Side-chain changes in a nanobody against a thioredoxin-like fold protein

The target was a thioredoxin-like fold domain-containing protein, or one domain of it: MENKIYMLSTQSCTRCPIVKSQLADKNVDVEYVDVEETPDIAVEHGIMSVPAIIDNRQGDDTVYKGQMECMQFVGTLG

The binder was a 121-residue nanobody with this starting sequence: EVKLVESGGGLVQPGGSLRLSCAASGRTSAIKHTGWYRQTPGKQRDLVAGIASIGWLWYGDSVKGRFTISRDNTKNTVYLQMNSLKPEDTAVYYCAALLPGYYWGTFSFYWGQGTQVTVSS

This is the structural model for those sequences.
């Protein structure tokens, strides 16, 4: 994985657009992942629900699961 | 709530070909993605090729041009045609299906038992 933020979603995820909108307001490098097209990151990290964020900016893979954790994390991004 | 049965593995010489099959039963209409993963001892399972329910295909860089994933919806079977096999392709190959989970925003993976592919040098 590259040193960036990964935003995991599916097309049917009604809570994911809220997290994506908040991320778009931040000046950070984000890769958006559709789990139904490319599930390998979710498999690798044991992620079973969306929205989810993986913060790999320091190479240490911190996972935030669910709308509340994701929104709290995004709030920390300046 | 799906069952996956892999077949078609075996021993083959370098340059040879194998065709893997992944037969699905149960709630197969709910499958959103079927993928072939491979695993060597001491390593994580890696996605080799995948097919989304809408038909979108994906291949890993190391297999592009050599492997072809396909689906026969009348048999609920996904195939992996493996050509120009190399010793580095030796692994246990697993079929996995992604389905929606019980709750909104969740999903589940169902895995087959795996089939060994050995490419002898």
């Amino acid at each position: 994985m590259e040193n960036k933020i990964y935003m995991l979603s599916t097309q049917s995820c009604t809570r994911c657009p809220i997290v994506k909108s908040q991320l778009a307001d931040k000046n950070v490098d984000v890769e958006y992942v559709d789990v139904e097209e490319t599930p390998d990151i979710a498999v690798e990290h044991g992620i079973m629900s969306v929205p989810a964020i993986i913060d790999n900016r320091q190479g240490d893979d911190t996972v935030y699961k669910g709308q509340m954790e994701c929104m709290q994390f995004v709030g920390t991004l300046g | 709530e799906v069952k996956l049965v892999e077949s078609g593995g075996g021993l083959v010489q370098p340059g040879g070909s194998l065709r893997l099959s992944c037969a699905a039963s149960g709630r197969t209409s709910a499958i959103k993605h079927t993928g072939w993963y491979r695993q060597t001892p001491g390593k994580q399972r890696d996605l080799v090729a995948g097919i989304a329910s809408i038909g979108w295909l994906w291949y890993g860089d190391s297999v592009k041009g050599r492997f072809t994933i396909s689906r026969d919806n009348t048999k609920n079977t996904v195939y992996l045609q493996m050509n120009s096999l190399k010793p580095e392709d030796t692994a246990v190959y697993y079929c996995a299906a992604l389905l929606p989970g019980y709750y909104w925003g969740t999903f589940s993976f169902y895995w087959g038992q795996g089939t060994q592919v050995t490419v002898s040098s």

The site on the target combined an acidic loop (V35, E36, E37, T38), a helical stretch (P39, D40, A42, V43) and a largely hydrophobic loop (I47, M48, S49, V50), with T10, S12 and C13 alongside. All structures and binding effects here were evaluated in silico, not measured. Residues are numbered sequentially along each chain, without an antibody scheme. Each candidate was compared with its parent sequence, the best design up to that point.

With L98D, in the binder's CDR3 loop, predicted binding weakened sharply. The leucine had rested against target V35, while the aspartate candidate could not be placed reliably on the target. A charge probably sat poorly against a valine and near the acidic target E36.

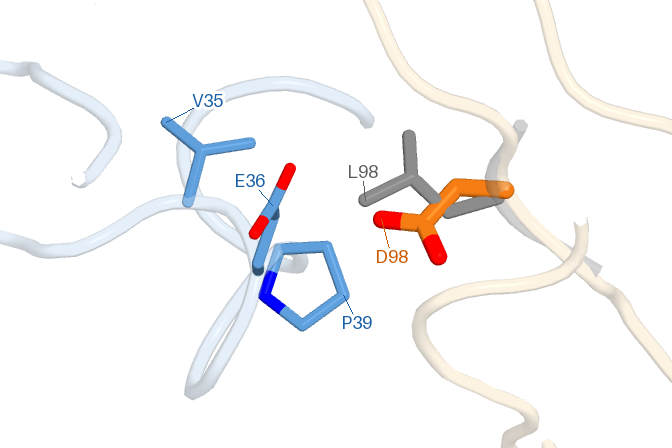
L98D laid onto the parent's pose near target V35, E36 and P39, with the old side chain gray, the new one orange and target residues blue. These views use one predicted model apiece and draw its polar contacts as dashes; a bond that most other predictions lack is treated as absent in the text.

In terms of predicted binding, K32H in CDR1 was a step backward from the parent sequence. The lysine had lain against target E36, and with histidine the binding arrangement became uncertain. Being shorter and mostly neutral, histidine may have been a poorer partner for glutamate.

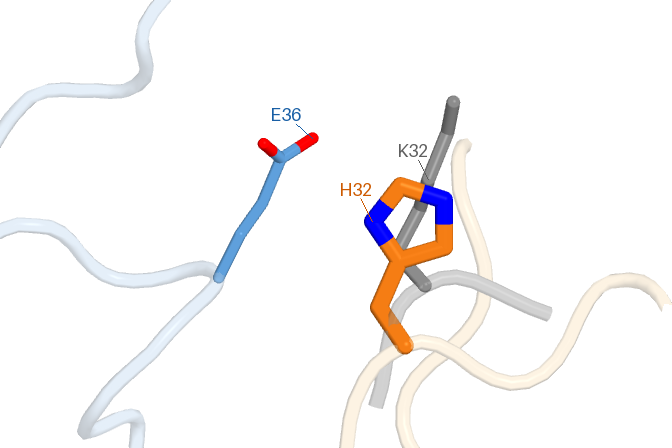
K32H beside target E36.

Once W104P was introduced in CDR3, binding was expected to increase. The tryptophan had only grazed target S12 and the proline made no lasting contact, so contacts did not explain the gain, though proline may have stiffened the loop. This candidate became the parent sequence.

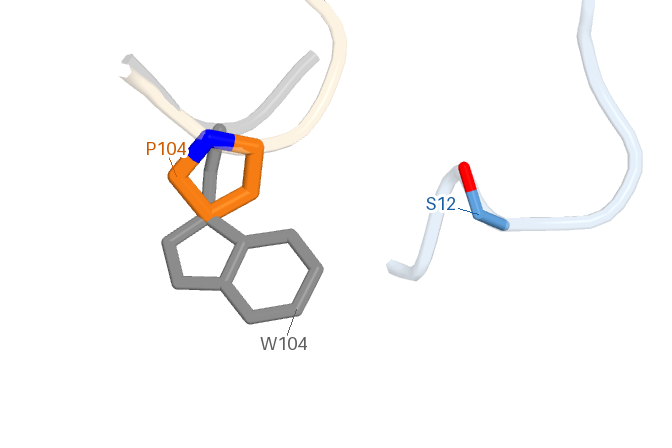
W104P beside target S12.

With W58Y/F107D, modelled binding fell steeply, and no dependable complex emerged. In CDR2, W58 had merely brushed target T38. In CDR3, F107 had nestled among target V35, A42 and I47 through V50, with a backbone hydrogen bond to M48. Putting a charge in that hydrophobic pocket seemed the likelier cause, but the changes were not tested separately.

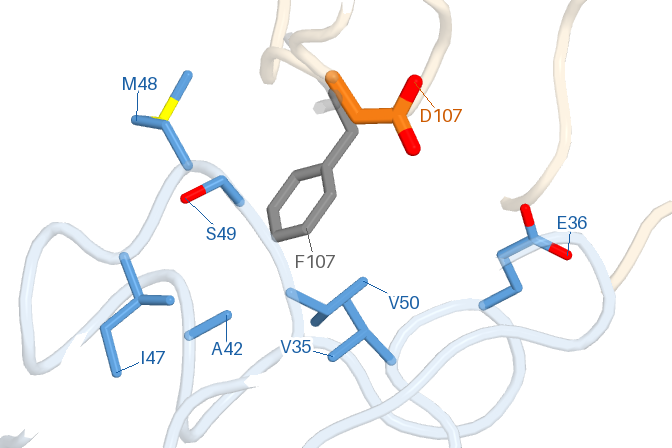
F107D laid onto the parent's pose among target V35, A42 and I47 through V50.

For predicted binding, W56Y/L98E was a long step backward. W56 in CDR2 had leaned on target E37, and binder L98 on target V35, but the candidate had no well-defined placement. The result echoed the earlier acid at position 98, although W56Y may also have contributed.

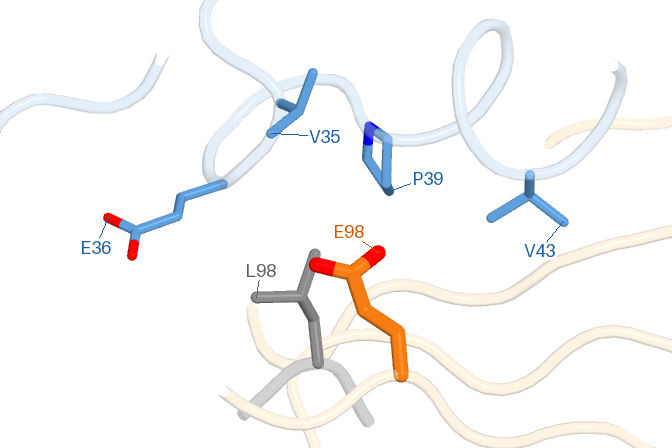
L98E near target V35, E36, P39 and V43.

Once F107T was made, binding was expected to decrease greatly, and the binder's position became uncertain. Threonine is uncharged, but it was probably too small and polar to replace the ring between target V35, A42 and M48.

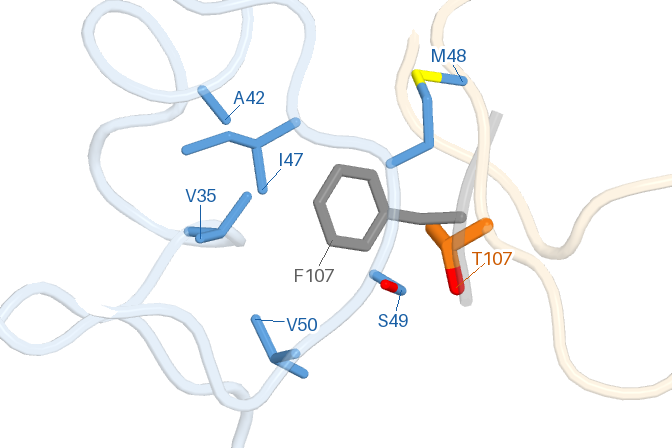
F107T laid onto the parent's pose among target V35, A42 and I47 through V50.

With K32D/G105S, computed binding dropped sharply, leaving no reliable structure. Binder K32 had met target E36, and G105 in CDR3 had formed a backbone hydrogen bond with target V50. Repulsion between the new aspartate and E36 was plausible, but this pair alone could not establish it.

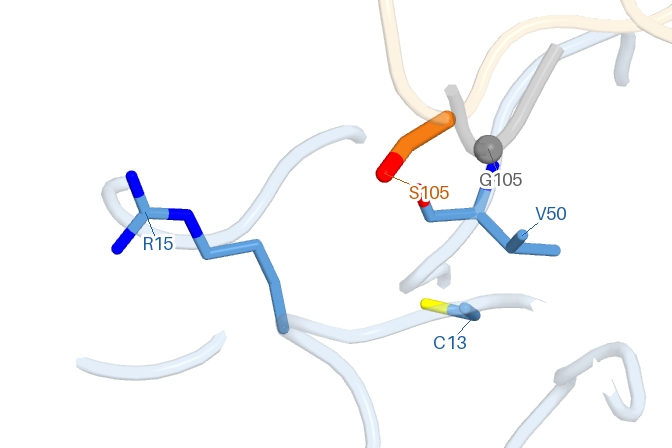
G105S near target C13, R15 and V50.

In terms of predicted binding, G105S alone was neither a gain nor a loss, and it was not kept. Serine preserved the backbone bond to target V50 and added some packing against it. That pointed to K32D as the damaging half of the previous pair.

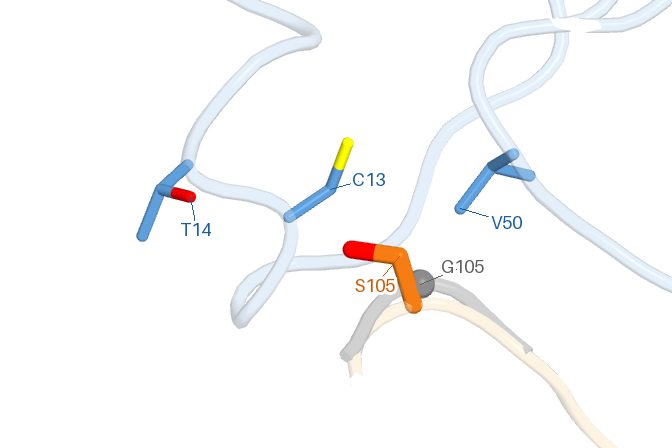
G105S near target C13, T14 and V50.

Once H33G/A52N was introduced, binding was expected to fall far below that of the parent sequence. H33 in CDR1 had spanned target E36, E37 and P39, while A52 in CDR2 had just reached E36. The candidate found no convincing fit, perhaps through losing the histidine ring, crowding by asparagine, or both.

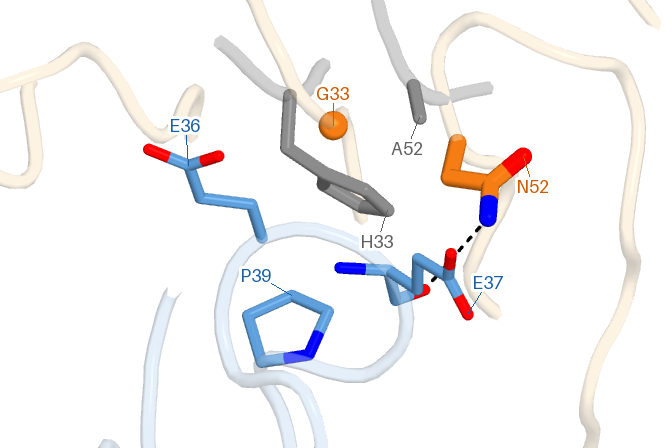
H33G/A52N near target E36, E37 and P39.

With Y102A/G105Y in CDR3, predicted binding held steady, and the parent sequence stayed. Position 102 had no persistent contact before or after. Y105 retained the backbone bond to target V50, lay against target C13 and R15, and hydrogen-bonded to target T14. Added contacts thus brought no net benefit in this pair.

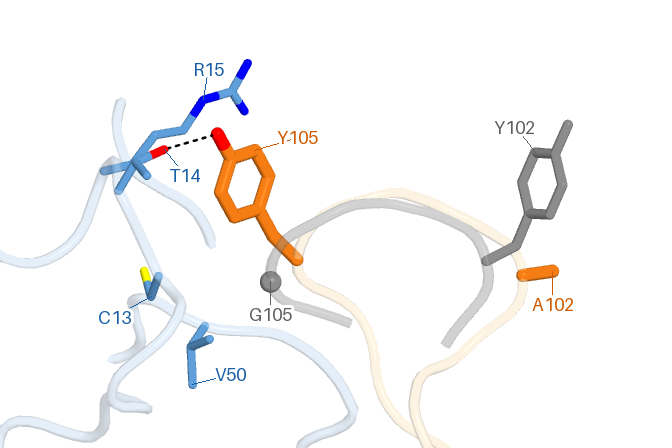
Y102A/G105Y with target C13, T14, R15 and V50.

For modelled binding, I54T in CDR2 was an improvement, and it joined W104P in the parent sequence. Neither the isoleucine nor the threonine touched the target consistently, so the contacts offered no explanation. A smaller, polar side chain may simply have suited this part of the loop.

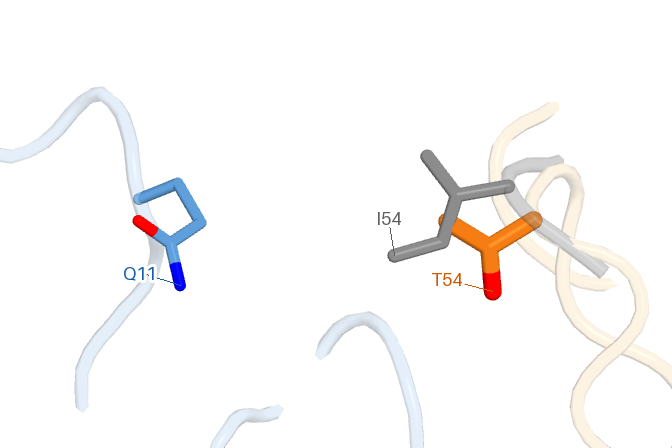
I54T with target Q11.

Once L98F was made, binding was expected to decrease markedly. In this parent, the leucine made only light contact with target V35, E36 and P39, yet phenylalanine left the complex poorly defined. Alongside the acidic replacements, this suggested that size and shape mattered here as well as hydrophobicity.

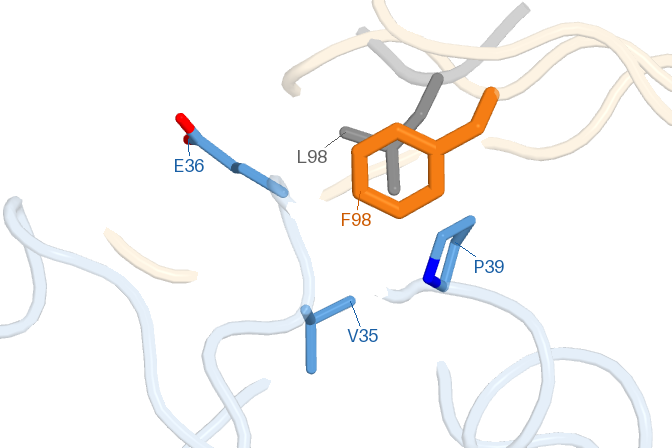
L98F near target V35, E36 and P39.

With G105S, now on the parent carrying I54T, computed binding stayed level. Serine again kept the backbone bond and rested on target V50, while binder T106 picked up contact with target S49. There appeared to be room for the serine, but the change was not carried forward.

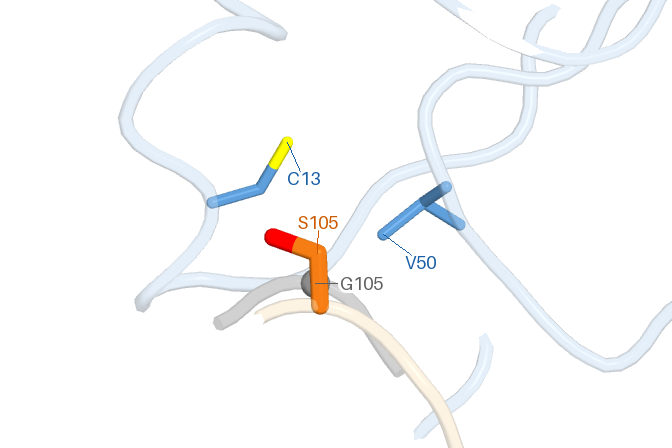
G105S near target C13 and V50.

In terms of predicted binding, K32D alone was a large step backward. The lysine's contact with target E36 gave way to an uncertain arrangement, as might be expected when a negative charge replaces a positive one beside an acidic loop.

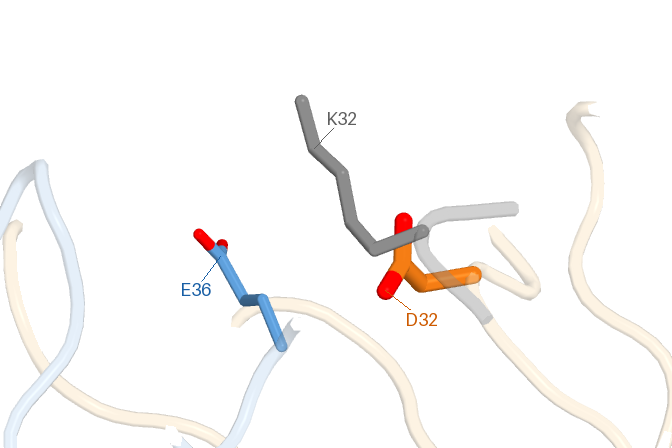
K32D beside target E36.

Once K32S was introduced, binding was expected to drop steeply. Serine still touched target E36, as lysine had, and binder T106 gained contact with target S49. Touching the glutamate was apparently not enough, which suggested that lysine's charge or reach was what counted.

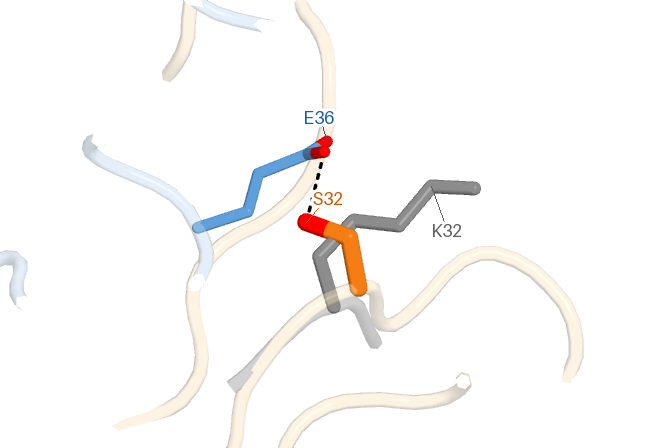
K32S beside target E36.

With F107Y, predicted binding weakened sharply. Phenylalanine had contacted target V35, A42, I47, M48 and S49, while the tyrosine candidate had no reliable placement. The pocket may have lacked room or a partner for the added hydroxyl.

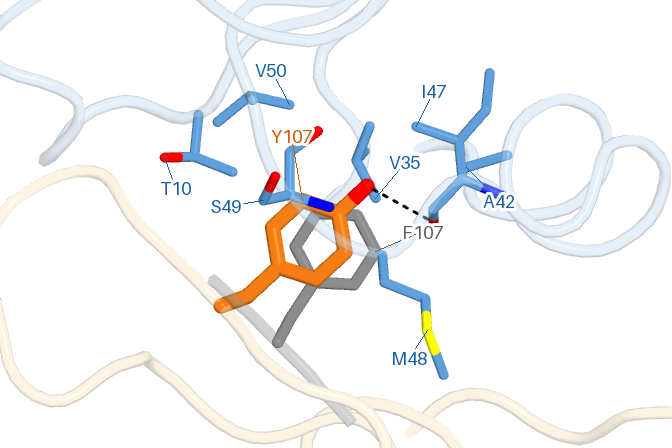
F107Y among target T10, V35, A42 and I47 through V50.

In terms of computed binding, W56R/W58D in CDR2 was an improvement, and both changes entered the parent sequence. Like the tryptophans before them, R56 lay against target E37 and T38, and D58 skimmed T38. Other contacts shifted, however: binder A52 and T54 now met target E37, T54 through a hydrogen bond as well, while binder H33 let go of target E36 and E37. Arginine plausibly suited the acidic loop, but neither change could be credited alone.

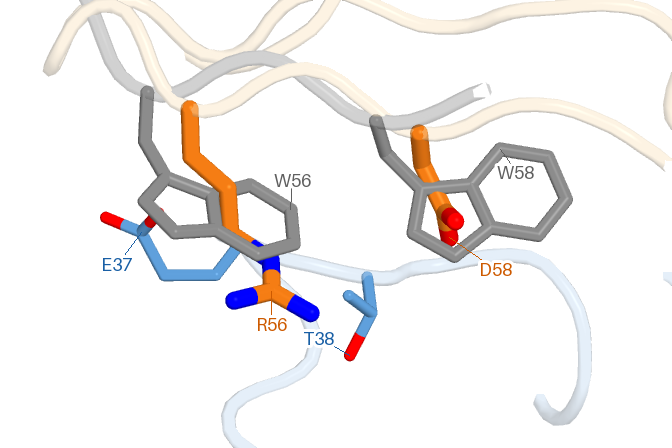
W56R/W58D near target E37 and T38.

Once F107M was made, binding was expected to decrease. Methionine kept the backbone bond to target M48 and contact with V35, M48 and S49, but lost T10, A42, I47 and V50. Binder L98 also traded target P39 for E36. The flexible chain seemed to fill the pocket only partly.

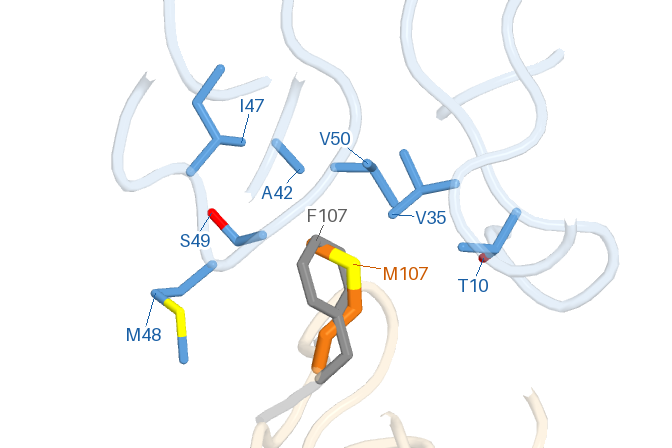
F107M among target T10, V35, A42 and I47 through V50.

With F107R, modelled binding weakened greatly, and no dependable complex remained. Burying a charge where the ring had met target V35, A42 and I47 was probably too costly.

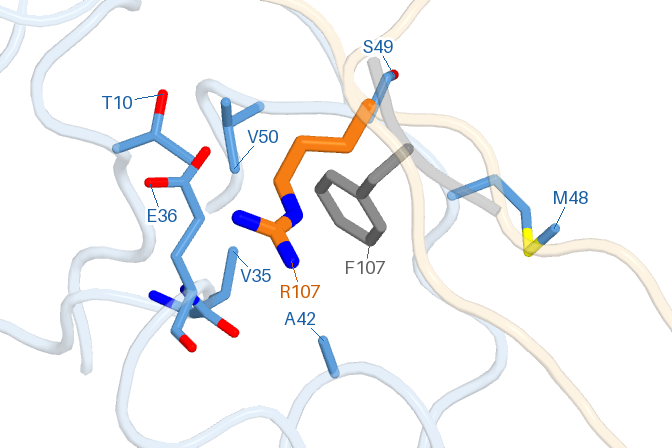
F107R among target T10, V35, E36, A42 and M48 through V50.

The best design carried I54T/W56R/W58D/W104P and was predicted to bind far better than the start, with a confidently modelled interface: EVKLVESGGGLVQPGGSLRLSCAASGRTSAIKHTGWYRQTPGKQRDLVAGIASTGRLDYGDSVKGRFTISRDNTKNTVYLQMNSLKPEDTAVYYCAALLPGYYPGTFSFYWGQGTQVTVSS

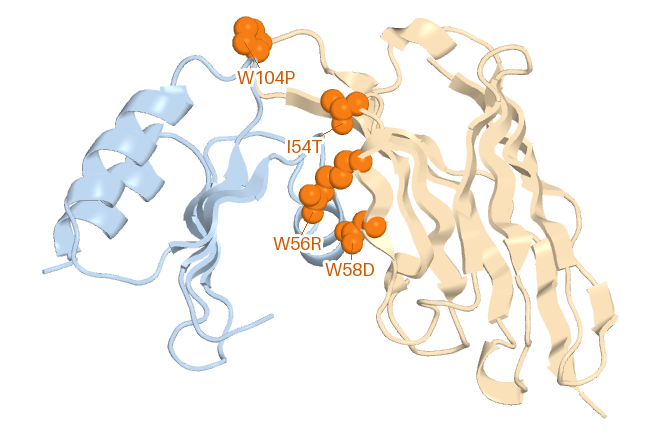
The final complex, with the target pale blue, the binder pale orange and side chains that differ from the start as orange spheres.

The predictions favored phenylalanine at binder position 107 to fill the hydrophobic pocket, leucine at 98 against target V35, and lysine at 32 beside target E36. Binder positions 105 and 107 made backbone hydrogen bonds to target V50 and M48, and 105 tolerated larger side chains without gain. Binder H33, Y37, L47, F109 and W111 covered the target helix, though none was changed alone. The predictions also favored proline at 104 and a more polar CDR2, with T54 and the R56/D58 pair near target E37 and T38. They argued against acids or a bulky ring at 98, giving up the positive charge at 32, and smaller, more flexible, polar or charged side chains at 107.